Design review of a minibinder against a rhodanese domain-containing protein

The target is a rhodanese domain-containing protein from Erysipelotrichaceae.

Target sequence: MQKQKFDTDQKVELARKNGIDLIDVRDQEEYEKEHIPGAINIRWTEIQNHEVKPGSYLYCNSGRKSEIARQTLAKKNIQTENIGGVHFYSGKLTNESNH

Starting binder sequence: SSLAAEFNKLPIEEQIKILEIVKGKILSIAEELSKNLKPEIKAQIMKYAVDTVEFADKTEKLLKSEHKDQKLIKRYANEALDLVEIILFLAKTN

The two are predicted to dock like this:
């Protein structure tokens, strides 16, 4: 397994600036408690069943589940980026959903 | 809910017991789950099982330490239990 230091803060800012979709691949309960503002929730075990835009940024807690999600989507020729996770994010988290 | 989320709700004595079980069993469970899978998938599962033992051991040591760094405990516990979930997922879907 590749050990990679993530710059989740930088990538979240890039997503905000460039209108890149930000996908939290954790369980719904974890997302509802707190998540990165603007993120939508698609559980990593179900990511293949959802429409995901190429270039979307994926995150979880530490990057492990989001790496599996990235690989699942890559097998469908959908290129995404694993940006790490909440453990590497120093910004403000929210419990508000995108309603 | 995730295994890590459920683990984090437990009293410390139960957390330690679970980590000891994981450390003692995950390699044999991973071997059994992967024995009939493609070699590259088995190799991936077994590597994750080794990593699970390492993070479970680190978490247990922090839980038993005088200064219980709760953020680091949560991070290492999440690492171990997320890996268990990934092992189970890979075994089920391959």
């Amino acid at each position: 397994m590749q050990k990679q230091k993530f710059d989740t803060d930088q990538k979240v800012e890039l997503a905000r600036k460039n209108g890149i979709d930000l996908i939290d691949v954790r369980d719904q309960e974890e997302y509802e408690k707190e998540h990165i503002p603007g993120a939508i929730n698609i559980r990593w075990t179900e990511i293949q069943n959802h429409e995901v835009k190429p270039g979307s940024y994926l995150y979880c807690n530490s990057g492990r589940k989001s790496e599996i999600a990235r690989q699942t989507l890559a097998k469908k020729n959908i290129q995404t980026e694993n940006i790490g996770g909440v453990h590497f994010y120093s910004g403000k988290l929210t419990n508000e959903s995108n309603h | 809910s995730s295994l890590a989320a459920e683990f984090n709700k437990l009293p410390i004595e139960e957390q330690i017991k679970i980590l000891e079980i994981v450390k003692g069993k995950i390699l044999s469970i991973a071997e059994e789950l992967s024995k009939n899978l493609k070699p590259e998938i088995k190799a991936q599962i077994m590597k994750y099982a080794v990593d699970t033992v390492e993070f479970a051991d680190k978490t247990e040591k922090l839980l038993k330490s005088e200064h219980k760094d709760q953020k680091l405990i949560k991070r290492y516990a999440n690492e171990a239990l997320d890996l268990v979930e990934i092992i189970l997922f890979l075994a089920k879907t391959n």

All structures and binding changes described here are a computational model's predictions, not experimental observations.

Round 1. Swapping binder Leu83 to Tyr, in helix 4, weakens predicted binding. The leucine rests against target Arg64, and the tyrosine keeps that contact and adds a hydrogen bond to it. Elsewhere, binder Lys9 loses its salt bridge to target Glu29. The ring may be awkward to fit here, though the contacts give no clear cause. The starting design remains the reference, the best so far, on which the next round builds.

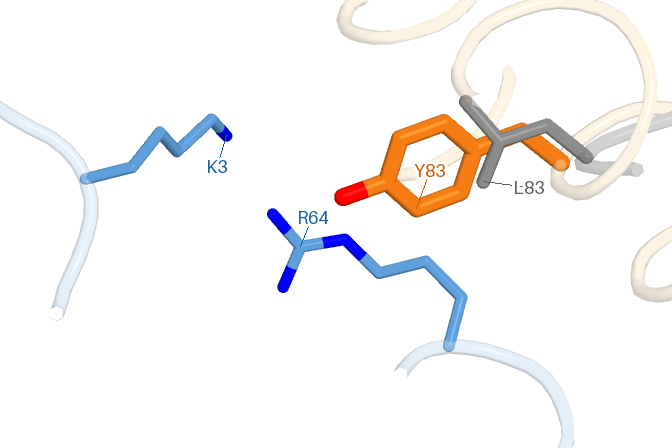
Binder Leu83 to Tyr near target Lys3 and Arg64, with the old side chain gray, the new one orange and target residues blue. In every panel, a dashed line is a polar contact in that particular model; some don't hold up in repeat predictions, and the text doesn't count them.

Round 2. Three binder swaps, Ser2 to Asn, Lys47 to Ser and Glu79 to Asp, leave predicted binding about the same. In the N-terminal loop, position 2 trades a backbone hydrogen bond with target Asp27 for a hydrogen bond and packing with target Glu30. Position 47, in helix 3, gives up only a faint touch on target Met1. In helix 4, Asp79 preserves the salt bridge to target Arg64 and adds a hydrogen bond to target Ser62. Gains and losses may cancel, and none of the swaps is kept.

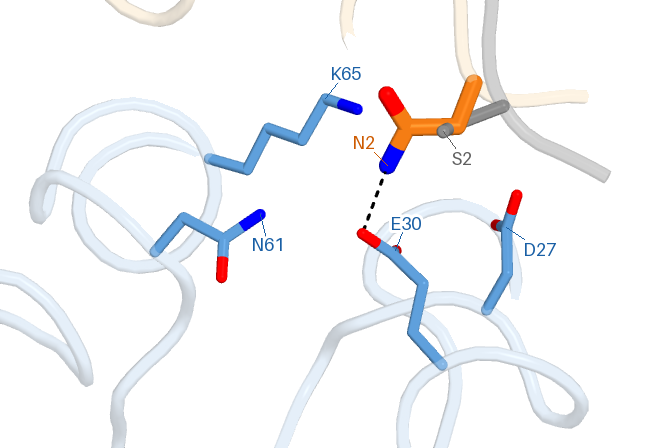
Binder Ser2 to Asn, with target Asp27, Glu30, Asn61 and Lys65.

Round 3. Changing binder Glu85 to Leu, in helix 4, makes predicted binding weaker. The glutamate forms a salt bridge with target Lys65, although it also sits near the like charge of target Asp27. Leucine has neither interaction and only grazes target Trp44. Losing the charge pair probably costs more than relieving the repulsion returns, and Glu85 stays.

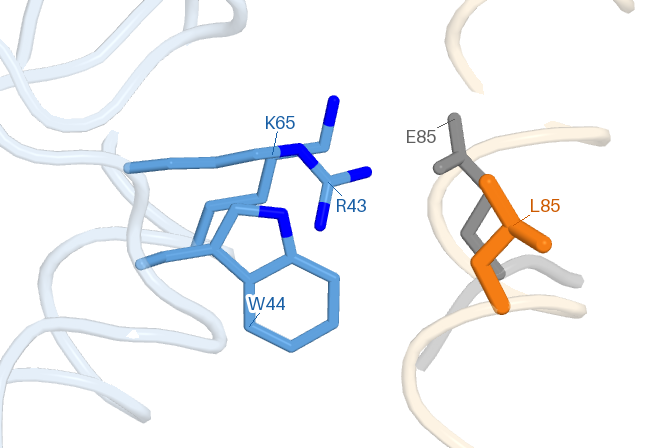
Binder Glu85 to Leu, with target Arg43, Trp44 and Lys65.

Round 4. With binder Ala5 to Phe, in helix 1, predicted binding is stronger. Alanine makes no lasting contact, whereas the ring lies against target Glu29, Glu30 and Lys33. Charged side chains have hydrocarbon stems, which likely give the ring a surface to cover. The gain comes despite the loss of binder Lys9's salt bridge to target Glu29. This design becomes the reference.

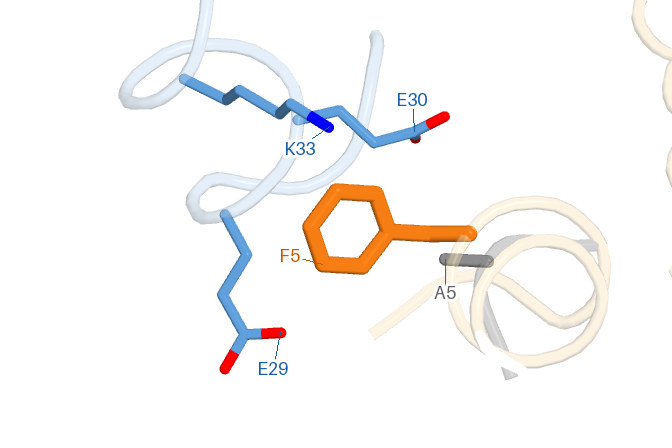
Binder Ala5 to Phe, with target Glu29, Glu30 and Lys33.

Round 5. Binder Lys74 to Val, Asn78 to Ile and Leu83 to Phe, all in helix 4, together make predicted binding much weaker. Val74 removes a positive charge near target Lys33, and Phe83 still leans on target Arg64. Ile78 stays against target Asn61 and His87 but cannot make asparagine's hydrogen bond to the histidine. That loss could be responsible, as could a ring at 83, given round 1, but the effects cannot be separated. All three are dropped.

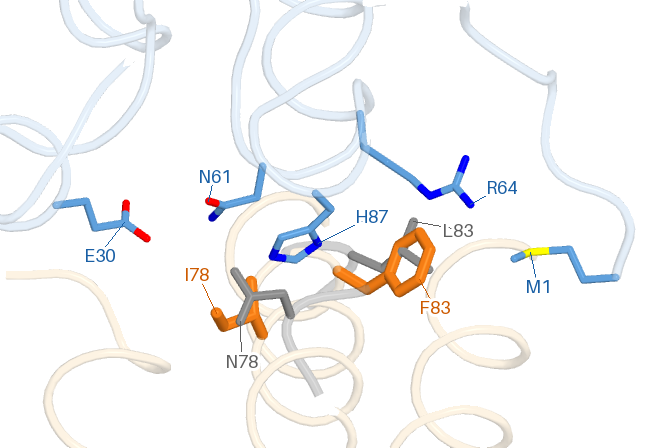
Binder Asn78 to Ile and Leu83 to Phe, with target residues including Asn61, Arg64 and His87.

Round 6. Binder Glu85 to Asp, Leu88 to Phe and Phe89 to Tyr, again in helix 4, together strengthen predicted binding. The shorter Asp85 holds the salt bridge to target Lys65 without lying close to target Asp27. Position 88 has no stable contact before or after. Tyr89 keeps the ring's contacts with target Trp44 and Thr45 but not Ile68, and binder Ser1 gains a backbone hydrogen bond to target Asp27. Reduced repulsion is a plausible contributor, though no swap is tested alone. All three enter the reference.

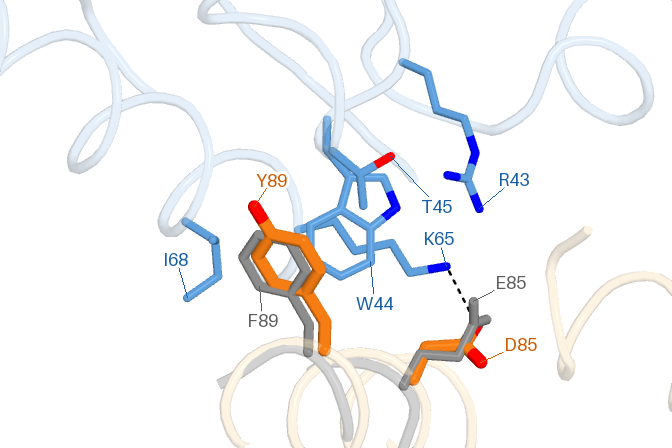
Binder Phe89 to Tyr and Glu85 to Asp, with target Arg43, Trp44, Thr45, Lys65 and Ile68.

Round 7. After binder Arg75 to Gln, Glu79 to Val and Tyr89 to Ala, predicted binding is far weaker. In the reference, these helix 4 residues respectively touch target His87 and Phe88, pair with target Arg64, and cover target Trp44 and Thr45. The variant cannot be placed reliably on the target, so its contacts are unknown. Altering three attachment points along one helix is presumably too much, and the reference stands.

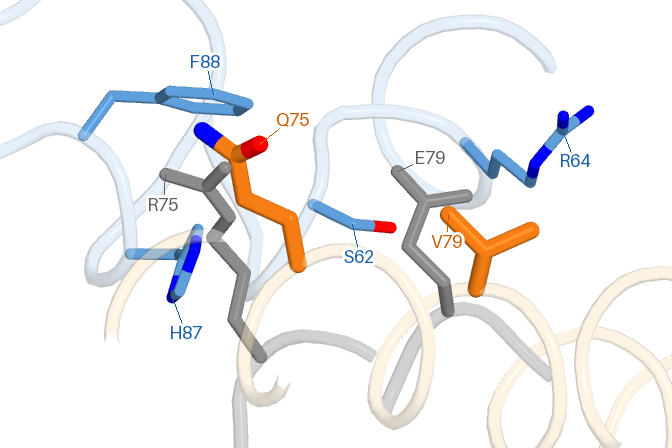
Binder Arg75 to Gln and Glu79 to Val, with target Ser62, Arg64, His87 and Phe88.

Round 8. Swapping binder Thr93 to Val, at the end of helix 4, leaves predicted binding essentially unchanged. Neither residue makes sustained contact with the target, which probably explains why exchanging a hydroxyl for a methyl matters so little. Thr93 is retained.

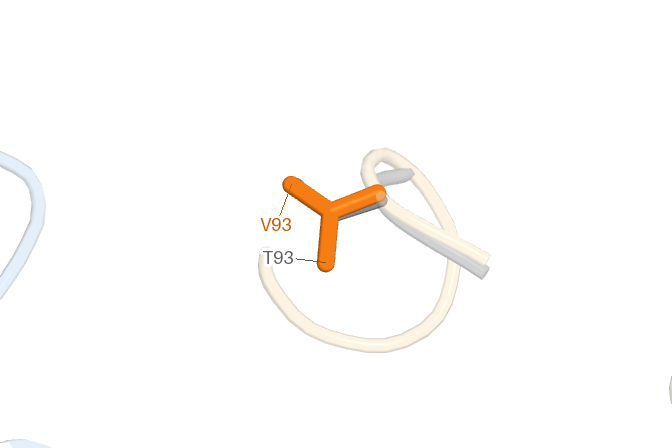
Binder Thr93 to Val, with no target residue near enough to be drawn.

Round 9. Binder Asn78 to Ser, in helix 4, gives stronger predicted binding. Serine gives up asparagine's packing against target Asn61 and His87 but keeps the hydrogen bond to His87. Nearby, binder Arg75 gains a hydrogen bond to that histidine's backbone. A smaller polar side chain may let the helix settle more favorably here. Ser78 is carried forward.

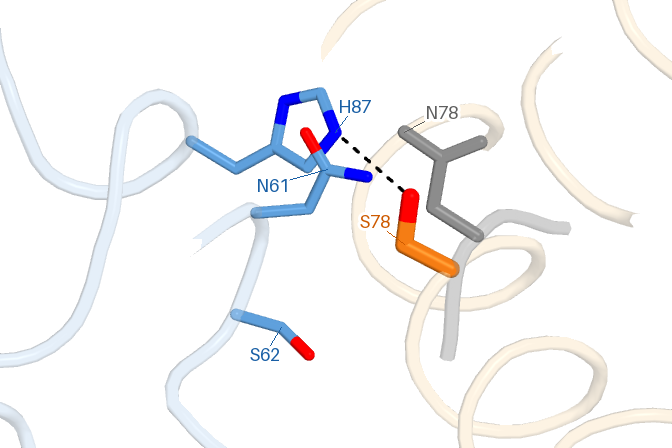
Binder Asn78 to Ser, with target Asn61, Ser62 and His87.

Round 10. With binder Leu83 to Ser, predicted binding holds about level. A hydrogen bond to target Arg64 replaces leucine's packing on it. Binder helix 3 picks up contacts, including a hydrogen bond from Gln44 to target Gln71, but its Lys47 comes near the like charge of target Arg64, and binder Arg75 loses its new hydrogen bond. These shifts seem to balance, suggesting that position 83 need not be hydrophobic. The reference keeps Leu83.

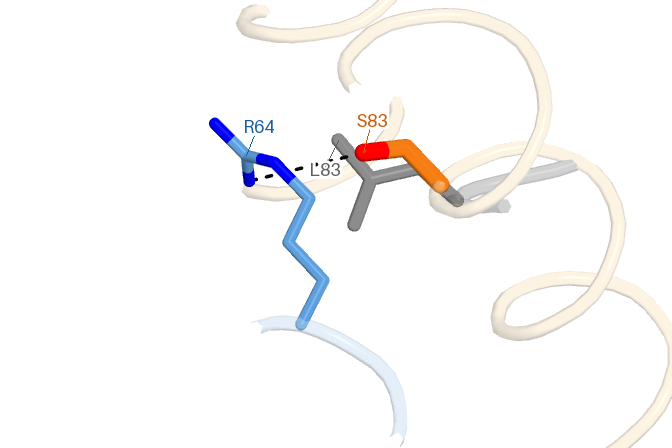
Binder Leu83 to Ser, with target Arg64.

Round 11. Changing binder Asp85 to Tyr sharply weakens predicted binding. The ring meets target Trp44, but the salt bridge and packing with target Lys65 disappear. The binder also shifts, bringing its Asp82 near the like charge of target Glu30 and detaching its Ser2 from target Asp27 and Glu30. Together with round 3, this suggests that an acid at 85 helps hold the binder in place. The swap is discarded.

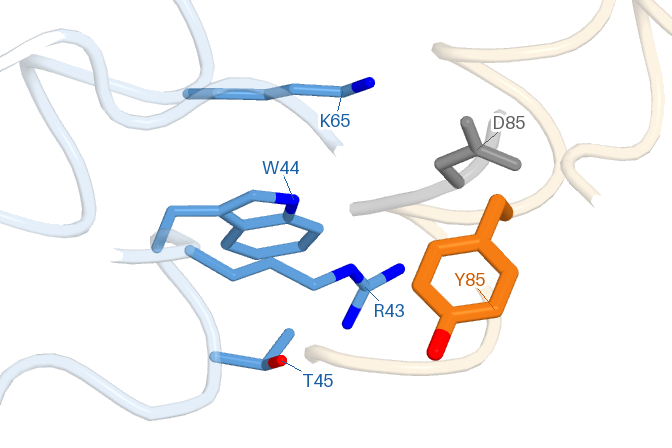
Binder Asp85 to Tyr, with target Arg43, Trp44, Thr45 and Lys65.

Round 12. For binder Asp82 to Asn, in helix 4, predicted binding is much weaker. Asparagine still lies against target Lys65, but offers a neutral hydrogen bond in place of a salt bridge. Some packing elsewhere also goes, including binder Tyr48 on target Ile68. Since the two side chains are nearly the same shape, the missing charge is the likely cause. Asp82 stays.

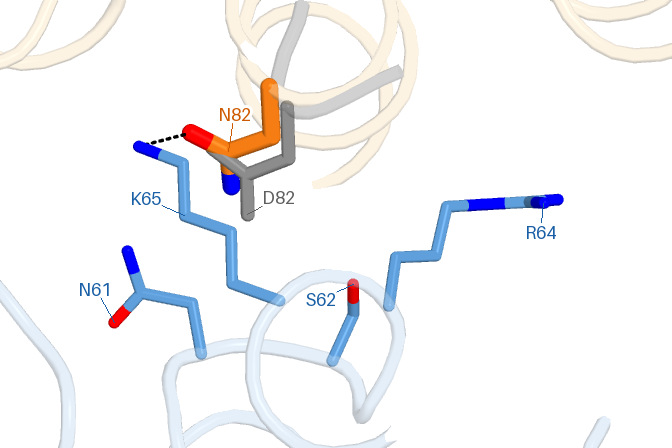
Binder Asp82 to Asn, with target Asn61, Ser62, Arg64 and Lys65.

Round 13. Binder Glu6 to Tyr, in helix 1, makes little difference to predicted binding. The swap removes a negative charge near target Glu29, which the tyrosine only brushes. That repulsion appears to cost little, and the swap is not adopted.

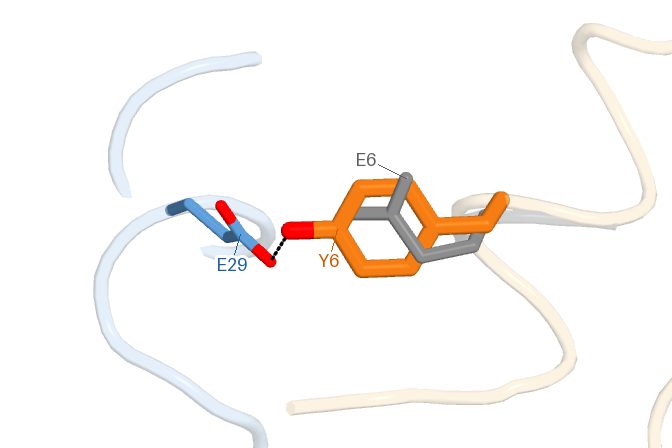
Binder Glu6 to Tyr, with target Glu29.

Round 14. Swapping binder Glu79 to Gln leaves predicted binding comparable to the reference. Glutamine remains against target Ser62 and Arg64, with a hydrogen bond to the arginine replacing the salt bridge. In contrast to position 82, a neutral amide seems sufficient here, so the salt bridges are probably not equally valuable. Glu79 is retained.

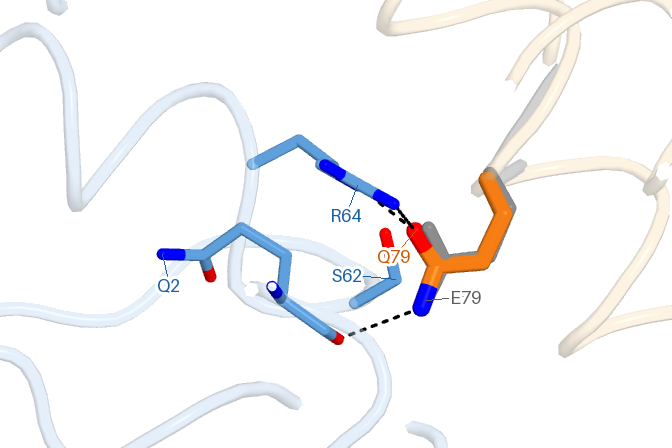
Binder Glu79 to Gln, with target Gln2, Ser62 and Arg64.

Round 15. With binder Phe5 to Tyr, predicted binding is about the same. The new ring still covers target Glu29 and Glu30, though no longer Lys33. Either aromatic appears to supply the useful packing, with no evident benefit from the hydroxyl. The reference keeps Phe5.

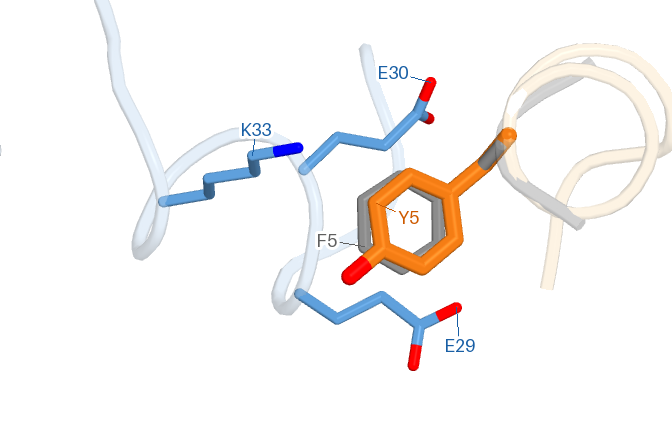
Binder Phe5 to Tyr, with target Glu29, Glu30 and Lys33.

Round 16. Combining binder Ser78 to Met, Asp82 to Gln and Tyr89 to Phe makes predicted binding far weaker. No dependable arrangement of the complex emerges, so new contacts cannot be assigned. The swaps remove the hydroxyl that bonds to target His87 and the charge that pairs with target Lys65, while preserving a ring at the position that faced target Trp44 and Thr45. Round 12 makes the lost charge a likely contributor, though it is not isolated here. None of the three is kept.

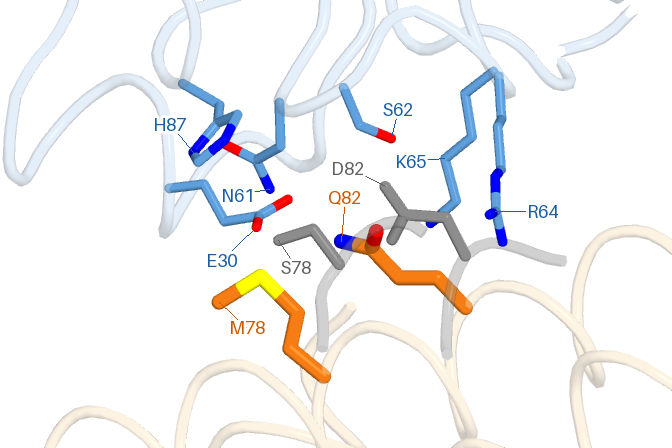
Binder Asp82 to Gln and Ser78 to Met, with target residues including Asn61, Arg64, Lys65 and His87.

The best design is the reference from round 9, carrying Ala5 to Phe, Asn78 to Ser, Glu85 to Asp, Leu88 to Phe and Phe89 to Tyr. Its predicted binding is much stronger than that of the starting design, and its interface is modelled with confidence.

Final binder sequence: SSLAFEFNKLPIEEQIKILEIVKGKILSIAEELSKNLKPEIKAQIMKYAVDTVEFADKTEKLLKSEHKDQKLIKRYASEALDLVDIIFYLAKTN

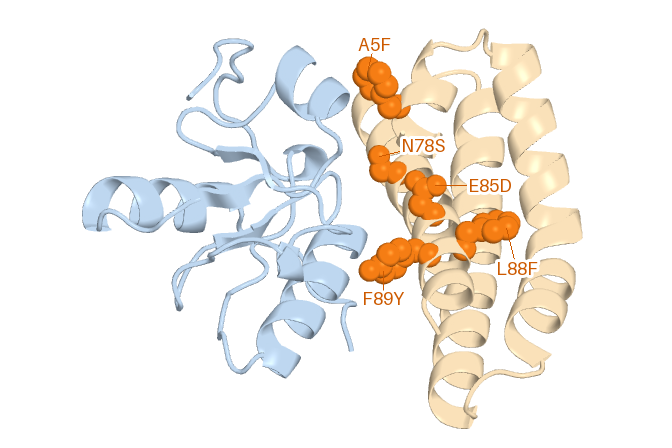
The whole final complex, with the target pale blue, the binder pale orange and side chains that differ from the start as orange spheres.

The predictions favor an interface carried by binder helix 4, above all by acids at 82 and 85 that pair with target Lys65, with aspartate at both in the best design. They also favor a small hydrogen-bonding residue at binder 78, facing target His87 alongside binder Arg75, and an aromatic ring at binder 5 against target Glu29 and Glu30. Binder Ile86 and Tyr89 cover the surface around target Trp44, suggesting a need for hydrophobic or aromatic side chains there, although neither is tested alone.

Around target Arg64 the predictions are more permissive: binder 79 accepts an acid or glutamine, and binder 83 accepts leucine or serine. The changes to avoid are neutralizing binder 82, trading the acid at 85 for a hydrophobic or aromatic residue, and placing tyrosine at 83. Phenylalanine at 83 and larger nonpolar residues at 78 also look unfavorable, though that evidence comes only from combined swaps.